The binder covers a mixed surface on its target, an RWD domain-containing protein from Oikopleura dioica. On one side lies a greasy patch of phenylalanines and leucines. Next to it runs a helix bearing acidic side chains and a tyrosine, and a further helix adds more hydrophobic surface.

Target sequence: MERSFSQFGHADHFNFDAALGLNDMQAQLEEIRDIESYLPHFKISYLNPSPIDICSLRESLSDENGNTNGLHLELESALRCDDQDFELVIHLELPNQYPSLETPHVSFICSGLSENVNTYLNKYLTKKLARELNPNGVLLETVIWIQSQVSHELQNRNKTLSTMNTIAILR

The starting design is a 78-residue minibinder with three helices: SNEEFRERILEVFEQELPEFEQAKKQNPEKAKEIAELIPLFKELMEELKNNPDMSPEQLNEIVRKARAIRKAVRKLVQ

All the structures and outcomes here are computed rather than measured, with each effect on binding judged from the interface of a predicted complex.

At the start, the binder's first helix gathers around target Tyr38, and its second leans on target Phe14. The third runs across the site, touching target Phe16, Leu20 and Leu140 and forming salt bridges with target Asp17, Glu30 and Asp34. Each round makes one substitution in the incumbent, the best design so far.

## Round 1: N60L

Following N60L, the target is predicted to be bound better than by the starting design. Binder Asn60, in the third helix, rests against target Glu141. Leucine keeps that contact and also reaches target Leu140.

The two side chains are similar in size, but leucine trades a polar amide for hydrocarbon, which plausibly makes it a better neighbour for another leucine. N60L is carried forward.

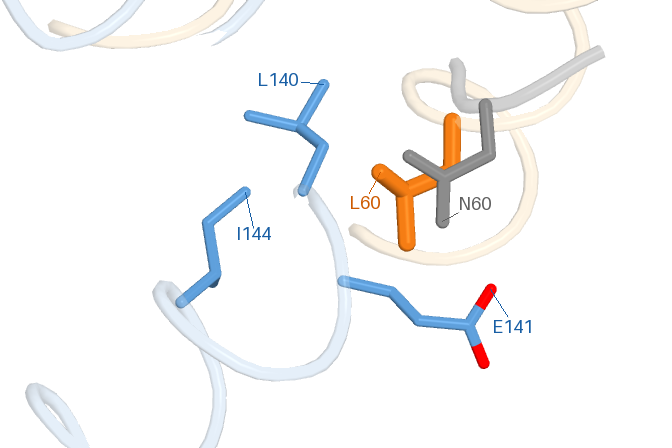
Close-up of N60L, with the old side chain in gray, the new one in orange, and target Leu140, Glu141 and Ile144 in blue. Throughout, dashed lines are the polar contacts of just the one model drawn; some don't hold up in repeat predictions, and the text doesn't count them.

## Round 2: V63F

V63F probably leaves the binder holding the target less tightly, according to the prediction. Binder Val63 sits in the third helix against target Tyr38 and Leu140. Phenylalanine touches both and extends to target Asp34, but the whole binder shifts. Binder Arg64 and Arg67 pick up contacts with target Glu141 and Asn136 respectively, while binder Leu60 leaves target Leu140 and Arg67 loses its salt bridge to Asp34.

The ring seems too large for a space that valine already fills, so its added reach comes at the neighbours' expense. Val63 stays.

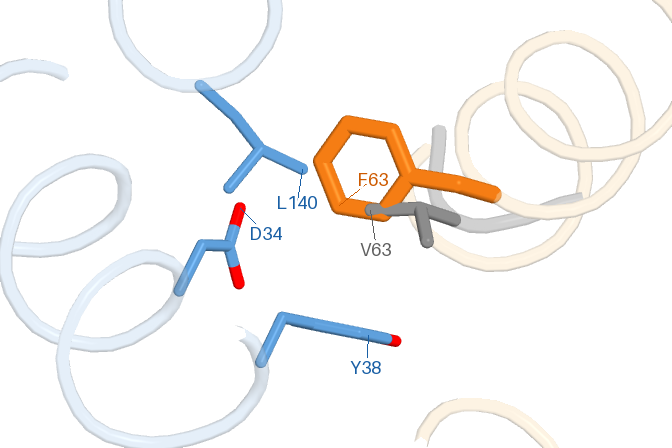
V63F shown with target Asp34, Tyr38 and Leu140.

## Round 3: K71V

Judged against the incumbent, the K71V variant's modelled hold on the target is firmer. In the incumbent, Lys71 of the binder's third helix has no consistent partner. Valine settles against target Leu20, Leu22 and Glu30, and one turn along, binder Lys75 gains a hydrogen bond to the backbone of target Leu20.

Lysine is long, flexible and costly to remove from water. A compact, uncharged side chain likely fits more easily beside these leucines. The incumbent becomes N60L/K71V.

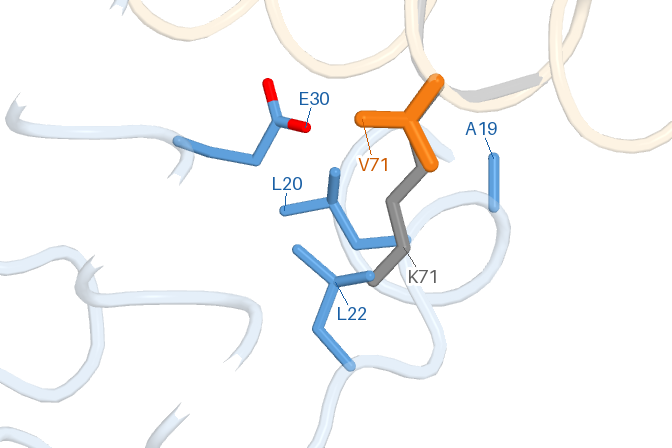
K71V with target Ala19, Leu20, Leu22 and Glu30, the old binder overlaid on the new pose.

## Round 4: K75R

K75R in the binder is expected to leave affinity for the target intact. Near the end of the third helix, binder Lys75 donates a hydrogen bond to the backbone of target Leu20. Arginine bonds to the backbone of target Gly21 instead and lies against that residue.

Both side chains are long, positive hydrogen-bond donors, so this looks like an even trade. The incumbent keeps Lys75.

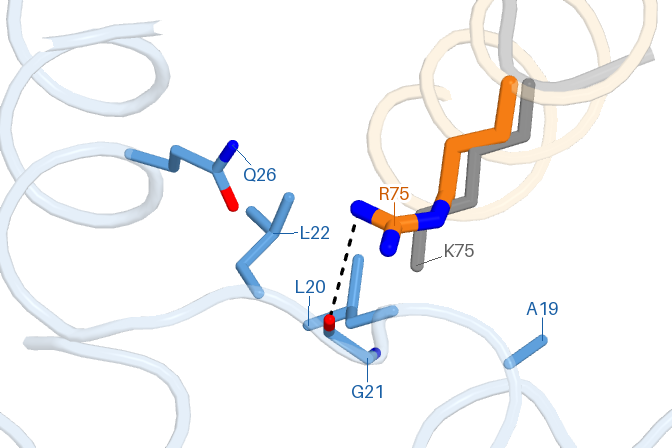
K75R beside target Leu20, Gly21 and Leu22.

## Round 5: L40I

For the L40I variant, the computed strength of binding stays about the same. Binder Leu40, in the second helix, touches target Phe14. Isoleucine keeps that contact and adds target His10, Ala11 and Phe16. Binder Glu43 also meets His10 and hydrogen-bonds to its backbone, while binder Ala72 loses touch with Phe14.

A wider set of contacts need not mean a better interface. The gains may be weak or offset by the loss, though the contacts alone do not settle it. Leu40 is retained.

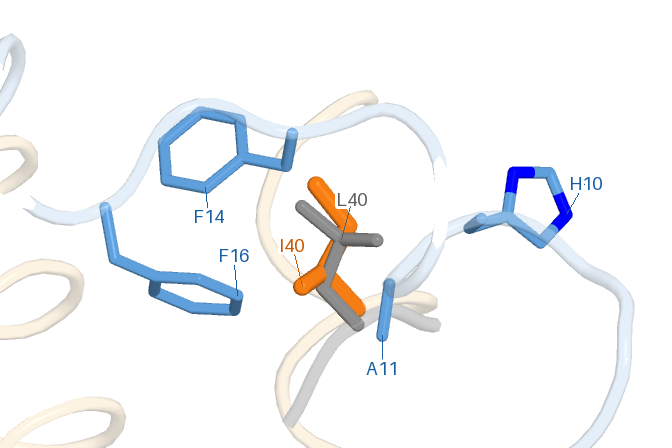
L40I among target His10, Ala11, Phe14 and Phe16.

## Round 6: V71T

V71T, when placed in the incumbent, leaves predicted binding about where it was. Binder Val71 contacts target Leu20, Leu22 and Glu30, whereas threonine keeps only Leu22.

Threonine has nearly valine's shape, with a hydroxyl in place of one methyl. Since it performs comparably and lysine does less well, a short, branched side chain may matter more here than a purely hydrophobic one. Val71 remains.

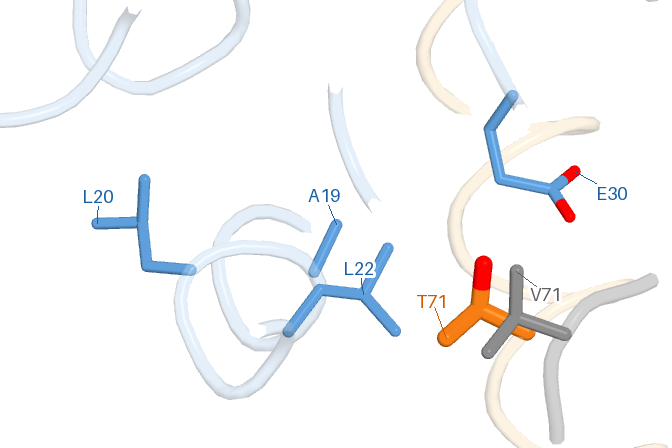
V71T next to target Ala19, Leu20, Leu22 and Glu30.

## Round 7: R8Y

Following R8Y, the target is expected to be bound worse than by the incumbent. Binder Arg8, in the first helix, lies against target Tyr38 and Pro40, and tyrosine touches the same residues.

The contacts therefore do not explain the drop. One possibility is that a rigid, largely nonpolar ring suits this spot less well than a flexible chain with a water-loving tip. Arg8 stays.

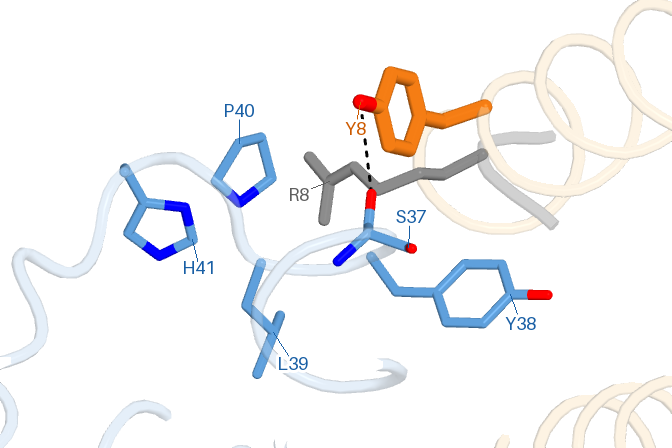
R8Y alongside the target segment from Ser37 to His41, including Tyr38 and Pro40.

## Round 8: P39G

In the model, P39G probably leaves the binder gripping the target just as tightly. Binder Pro39, in the second helix, only grazes target Phe8, and glycine makes no lasting contact.

Swapping the most constrained residue for the most flexible could matter to a helix, but there is little interface here to lose. The substitution is not adopted.

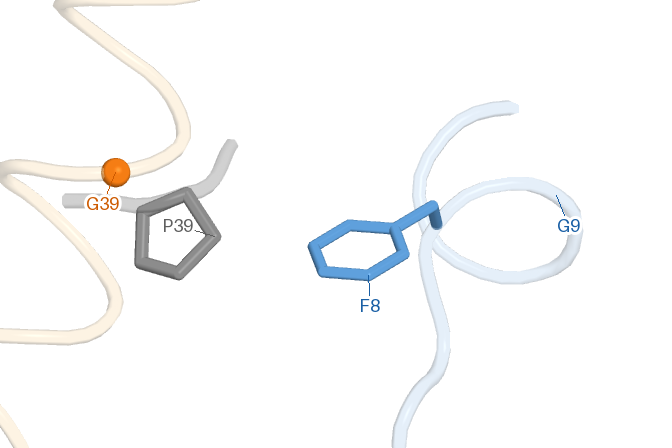
P39G near target Phe8 and Gly9.

## Round 9: Q58E

Compared with the incumbent, the Q58E variant's predicted hold is neither firmer nor looser. Position 58 is in the binder's third helix, but neither glutamine nor glutamate engages the target from there.

The new negative charge is presumably too far from the target's acidic residues to matter. The incumbent is unchanged.

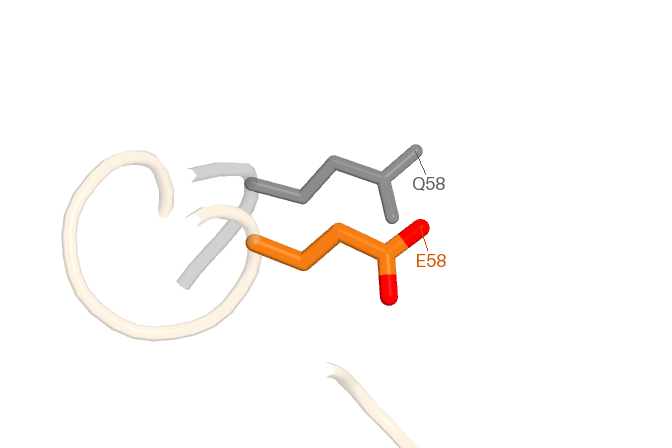
Q58E, with no target residue close enough to be drawn.

## Round 10: R70Y

R70Y in the binder is expected to lower affinity for the target sharply. Binder Arg70, in the third helix, forms salt bridges with target Glu30 and Asp34 while lying against the like-charged target Arg33. With tyrosine, the binder cannot be placed reliably on the target, so there are no new contacts to interpret.

Arginine's broad, positive tip can serve neighbouring carboxylates at once, which a neutral ring cannot match. Losing that pairing is the likely cause, although tyrosine's shape may contribute. Arg70 is kept.

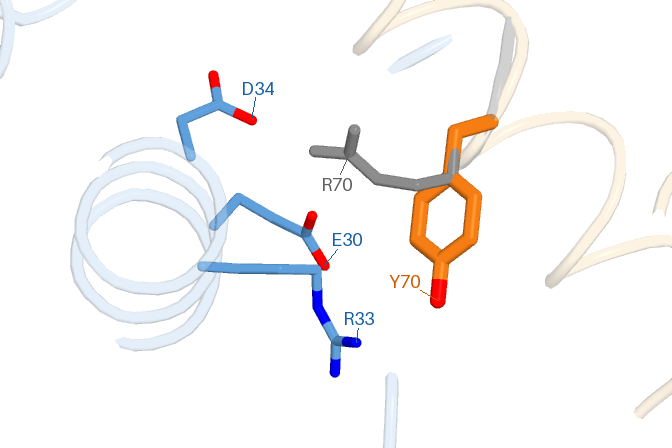
R70Y with target Glu30, Arg33 and Asp34, the variant overlaid on the earlier design's pose.

## Round 11: E43G

For the E43G variant, the modelled strength of binding holds steady. Binder Glu43, in the second helix, rests against Phe5 in a target loop. Glycine has no side chain and gives up that contact.

A charged glutamate is not a natural match for a phenyl ring, so the contact may have been worth little. The incumbent keeps Glu43.

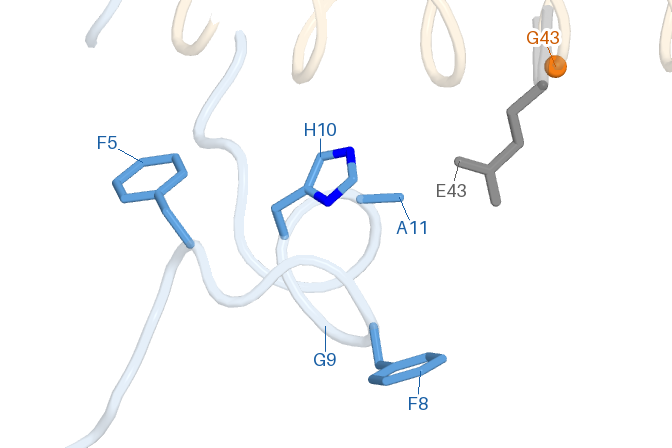
E43G with target Phe5, Phe8, Gly9, His10 and Ala11.

## Round 12: L60N

Placing L60N in the incumbent leaves computed binding essentially where it was. Binder Leu60 touches target Leu140 and Glu141, while the restored asparagine merely brushes Glu141.

This reverses the substitution from round 1 without a matching predicted loss. The background now includes Val71, which may make the design less dependent on position 60, or the earlier gain may be less secure than it looked. The contacts cannot distinguish these readings. Leu60 stays.

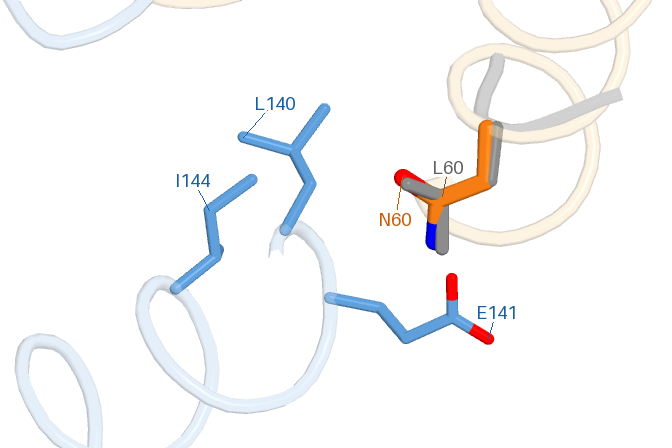
L60N beside target Leu140, Glu141 and Ile144.

## Round 13: R8L

Following R8L, the target is predicted to be bound less well than by the incumbent. Like binder Arg8, leucine sits against target Tyr38 and Pro40, so again the contacts offer no explanation.

An aromatic and an aliphatic replacement have now both fallen short. That suggests the position prefers a strongly polar side chain, even though its target neighbours are rings. Arg8 is retained.

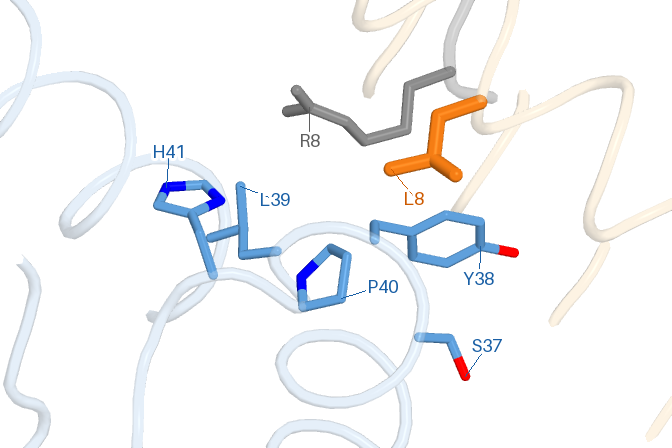
R8L with target Ser37, Tyr38, Leu39, Pro40 and His41.

## Round 14: R74L

R74L probably leaves the binder attached just as tightly, going by the prediction. Binder Arg74, late in the third helix, forms a salt bridge with target Glu30 and touches target Leu61, but it also sits near the positive target Arg33. Leucine hardly reaches Glu30. Binder Val71 loses its own contact with Glu30, and binder Lys75 loses its hydrogen bond to target Leu20.

Relief of the repulsion from Arg33 may balance these losses, and binder Arg70 is still available to pair with Glu30. Salt bridges to the same helix can apparently differ greatly in value. Arg74 remains.

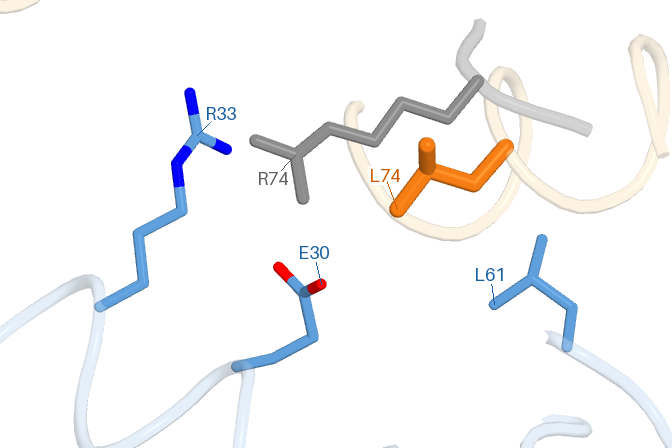
R74L near target Glu30, Arg33 and Leu61.

## Round 15: K75M

Set against the incumbent, the K75M variant's computed grip is no firmer and no looser. Binder Lys75 hydrogen-bonds to the backbone of target Leu20. Methionine cannot donate that bond and only skims target Leu20, Gly21 and Leu22.

Together with K75R, this suggests that the bond contributes little, perhaps because water can satisfy the target's backbone about as well. Lys75 is kept.

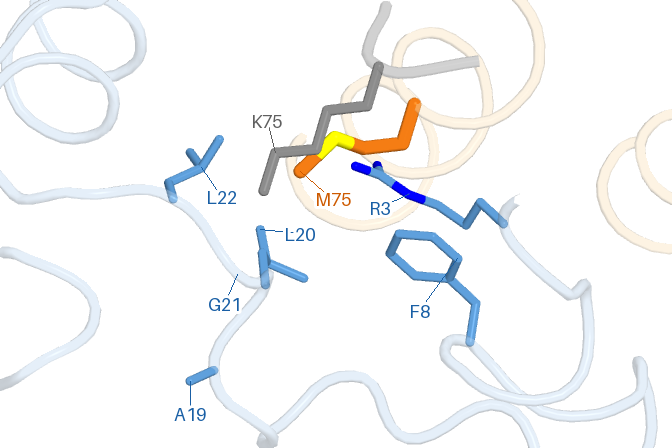
K75M with nearby target residues, including Leu20, Gly21 and Leu22.

## Round 16: A68R

A68R in the binder is expected to leave affinity much as it is. Binder Ala68, in the third helix, nestles against target Phe14, Phe16 and Leu20, and arginine keeps Phe16 and Leu20. Elsewhere, binder Arg64 loses its salt bridge to target Asp17, and binder Lys65 and Ala72 part from target Phe16 and Phe14 respectively.

Those losses make the even outcome hard to explain from contacts. Arginine's hydrocarbon stem may compensate by covering some of the greasy patch. Ala68 stays.

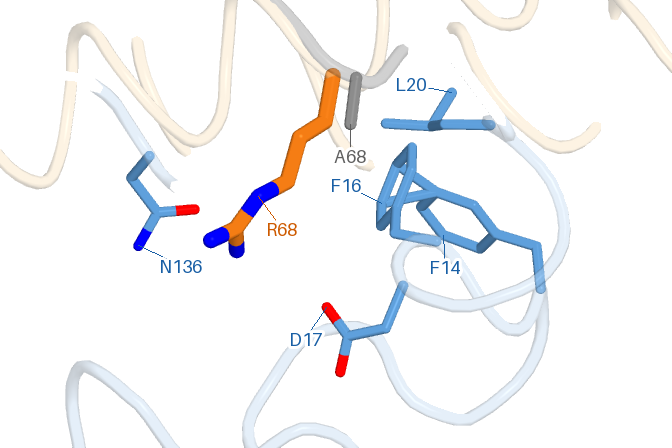
A68R among target Phe14, Phe16, Asp17, Leu20 and Asn136.

## Round 17: R8N

For the R8N variant, the predicted strength of binding persists. Asparagine keeps binder Arg8's contacts with target Tyr38 and Pro40 and adds a hydrogen bond to the backbone of Tyr38. Binder Phe5 also gains a contact with target Leu39.

A small, neutral amide matches arginine where tyrosine and leucine do not. Polarity therefore seems more relevant here than length or positive charge. With no clear gain, the incumbent keeps Arg8.

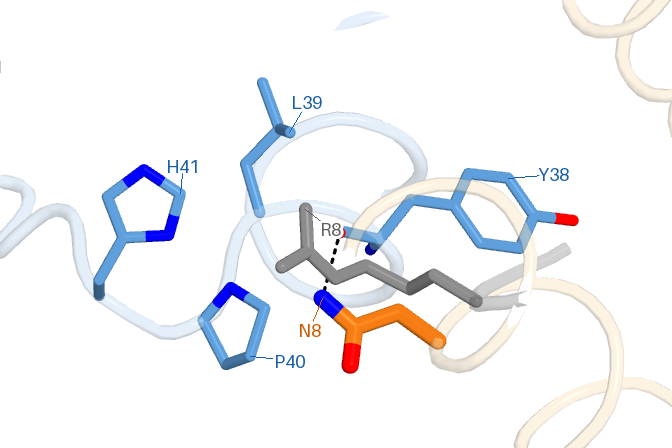
R8N beside target Tyr38, Leu39, Pro40 and His41.

## The final design

The best design is N60L/K71V. It is predicted to bind far better than the starting design, and its interface is modelled with confidence.

Final sequence: SNEEFRERILEVFEQELPEFEQAKKQNPEKAKEIAELIPLFKELMEELKNNPDMSPEQLLEIVRKARAIRVAVRKLVQ

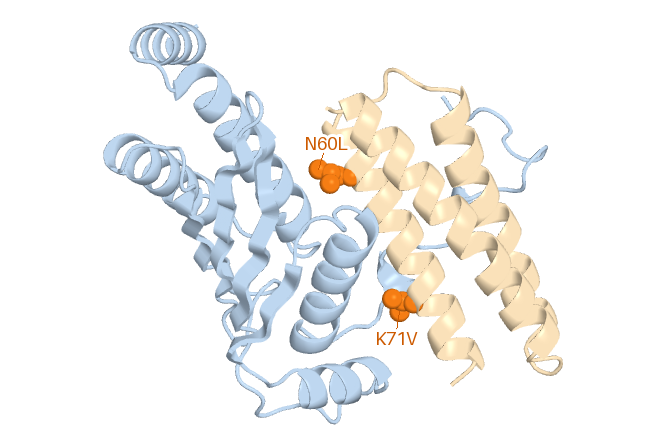
The whole final complex, with the target in pale blue, the binder in pale orange, and the N60L/K71V side chains as orange spheres.

## What this target wants

The predictions favor a binder whose third helix matches the target's alternating charged and greasy patches. The strongest evidence is for arginine at binder position 70, facing target Glu30 and Asp34. Beside it, position 71 does best with a short, branched side chain, valine or threonine, near target Leu22. Position 63 favors compact valine against target Tyr38 and Leu140. Leucine at position 60 is a reasonable choice, though its advantage is not evident once Val71 is present.

In the first helix, the predictions favor a polar residue, arginine or asparagine, at position 8. Binder Phe5, Ile9, Val12 and Phe13 surround target Tyr38, and binder Arg67 pairs with target Asp34, but these positions are untested and their importance is inferred only from the modelled structure. Binder positions 39, 40, 43, 58, 68, 74 and 75 tolerate the substitutions tried without benefiting from them.

The changes to avoid, on these predictions, are a bulky ring at position 63, lysine at position 71, leucine or tyrosine at position 8 and, above all, trading the positive charge of Arg70 for a tyrosine ring.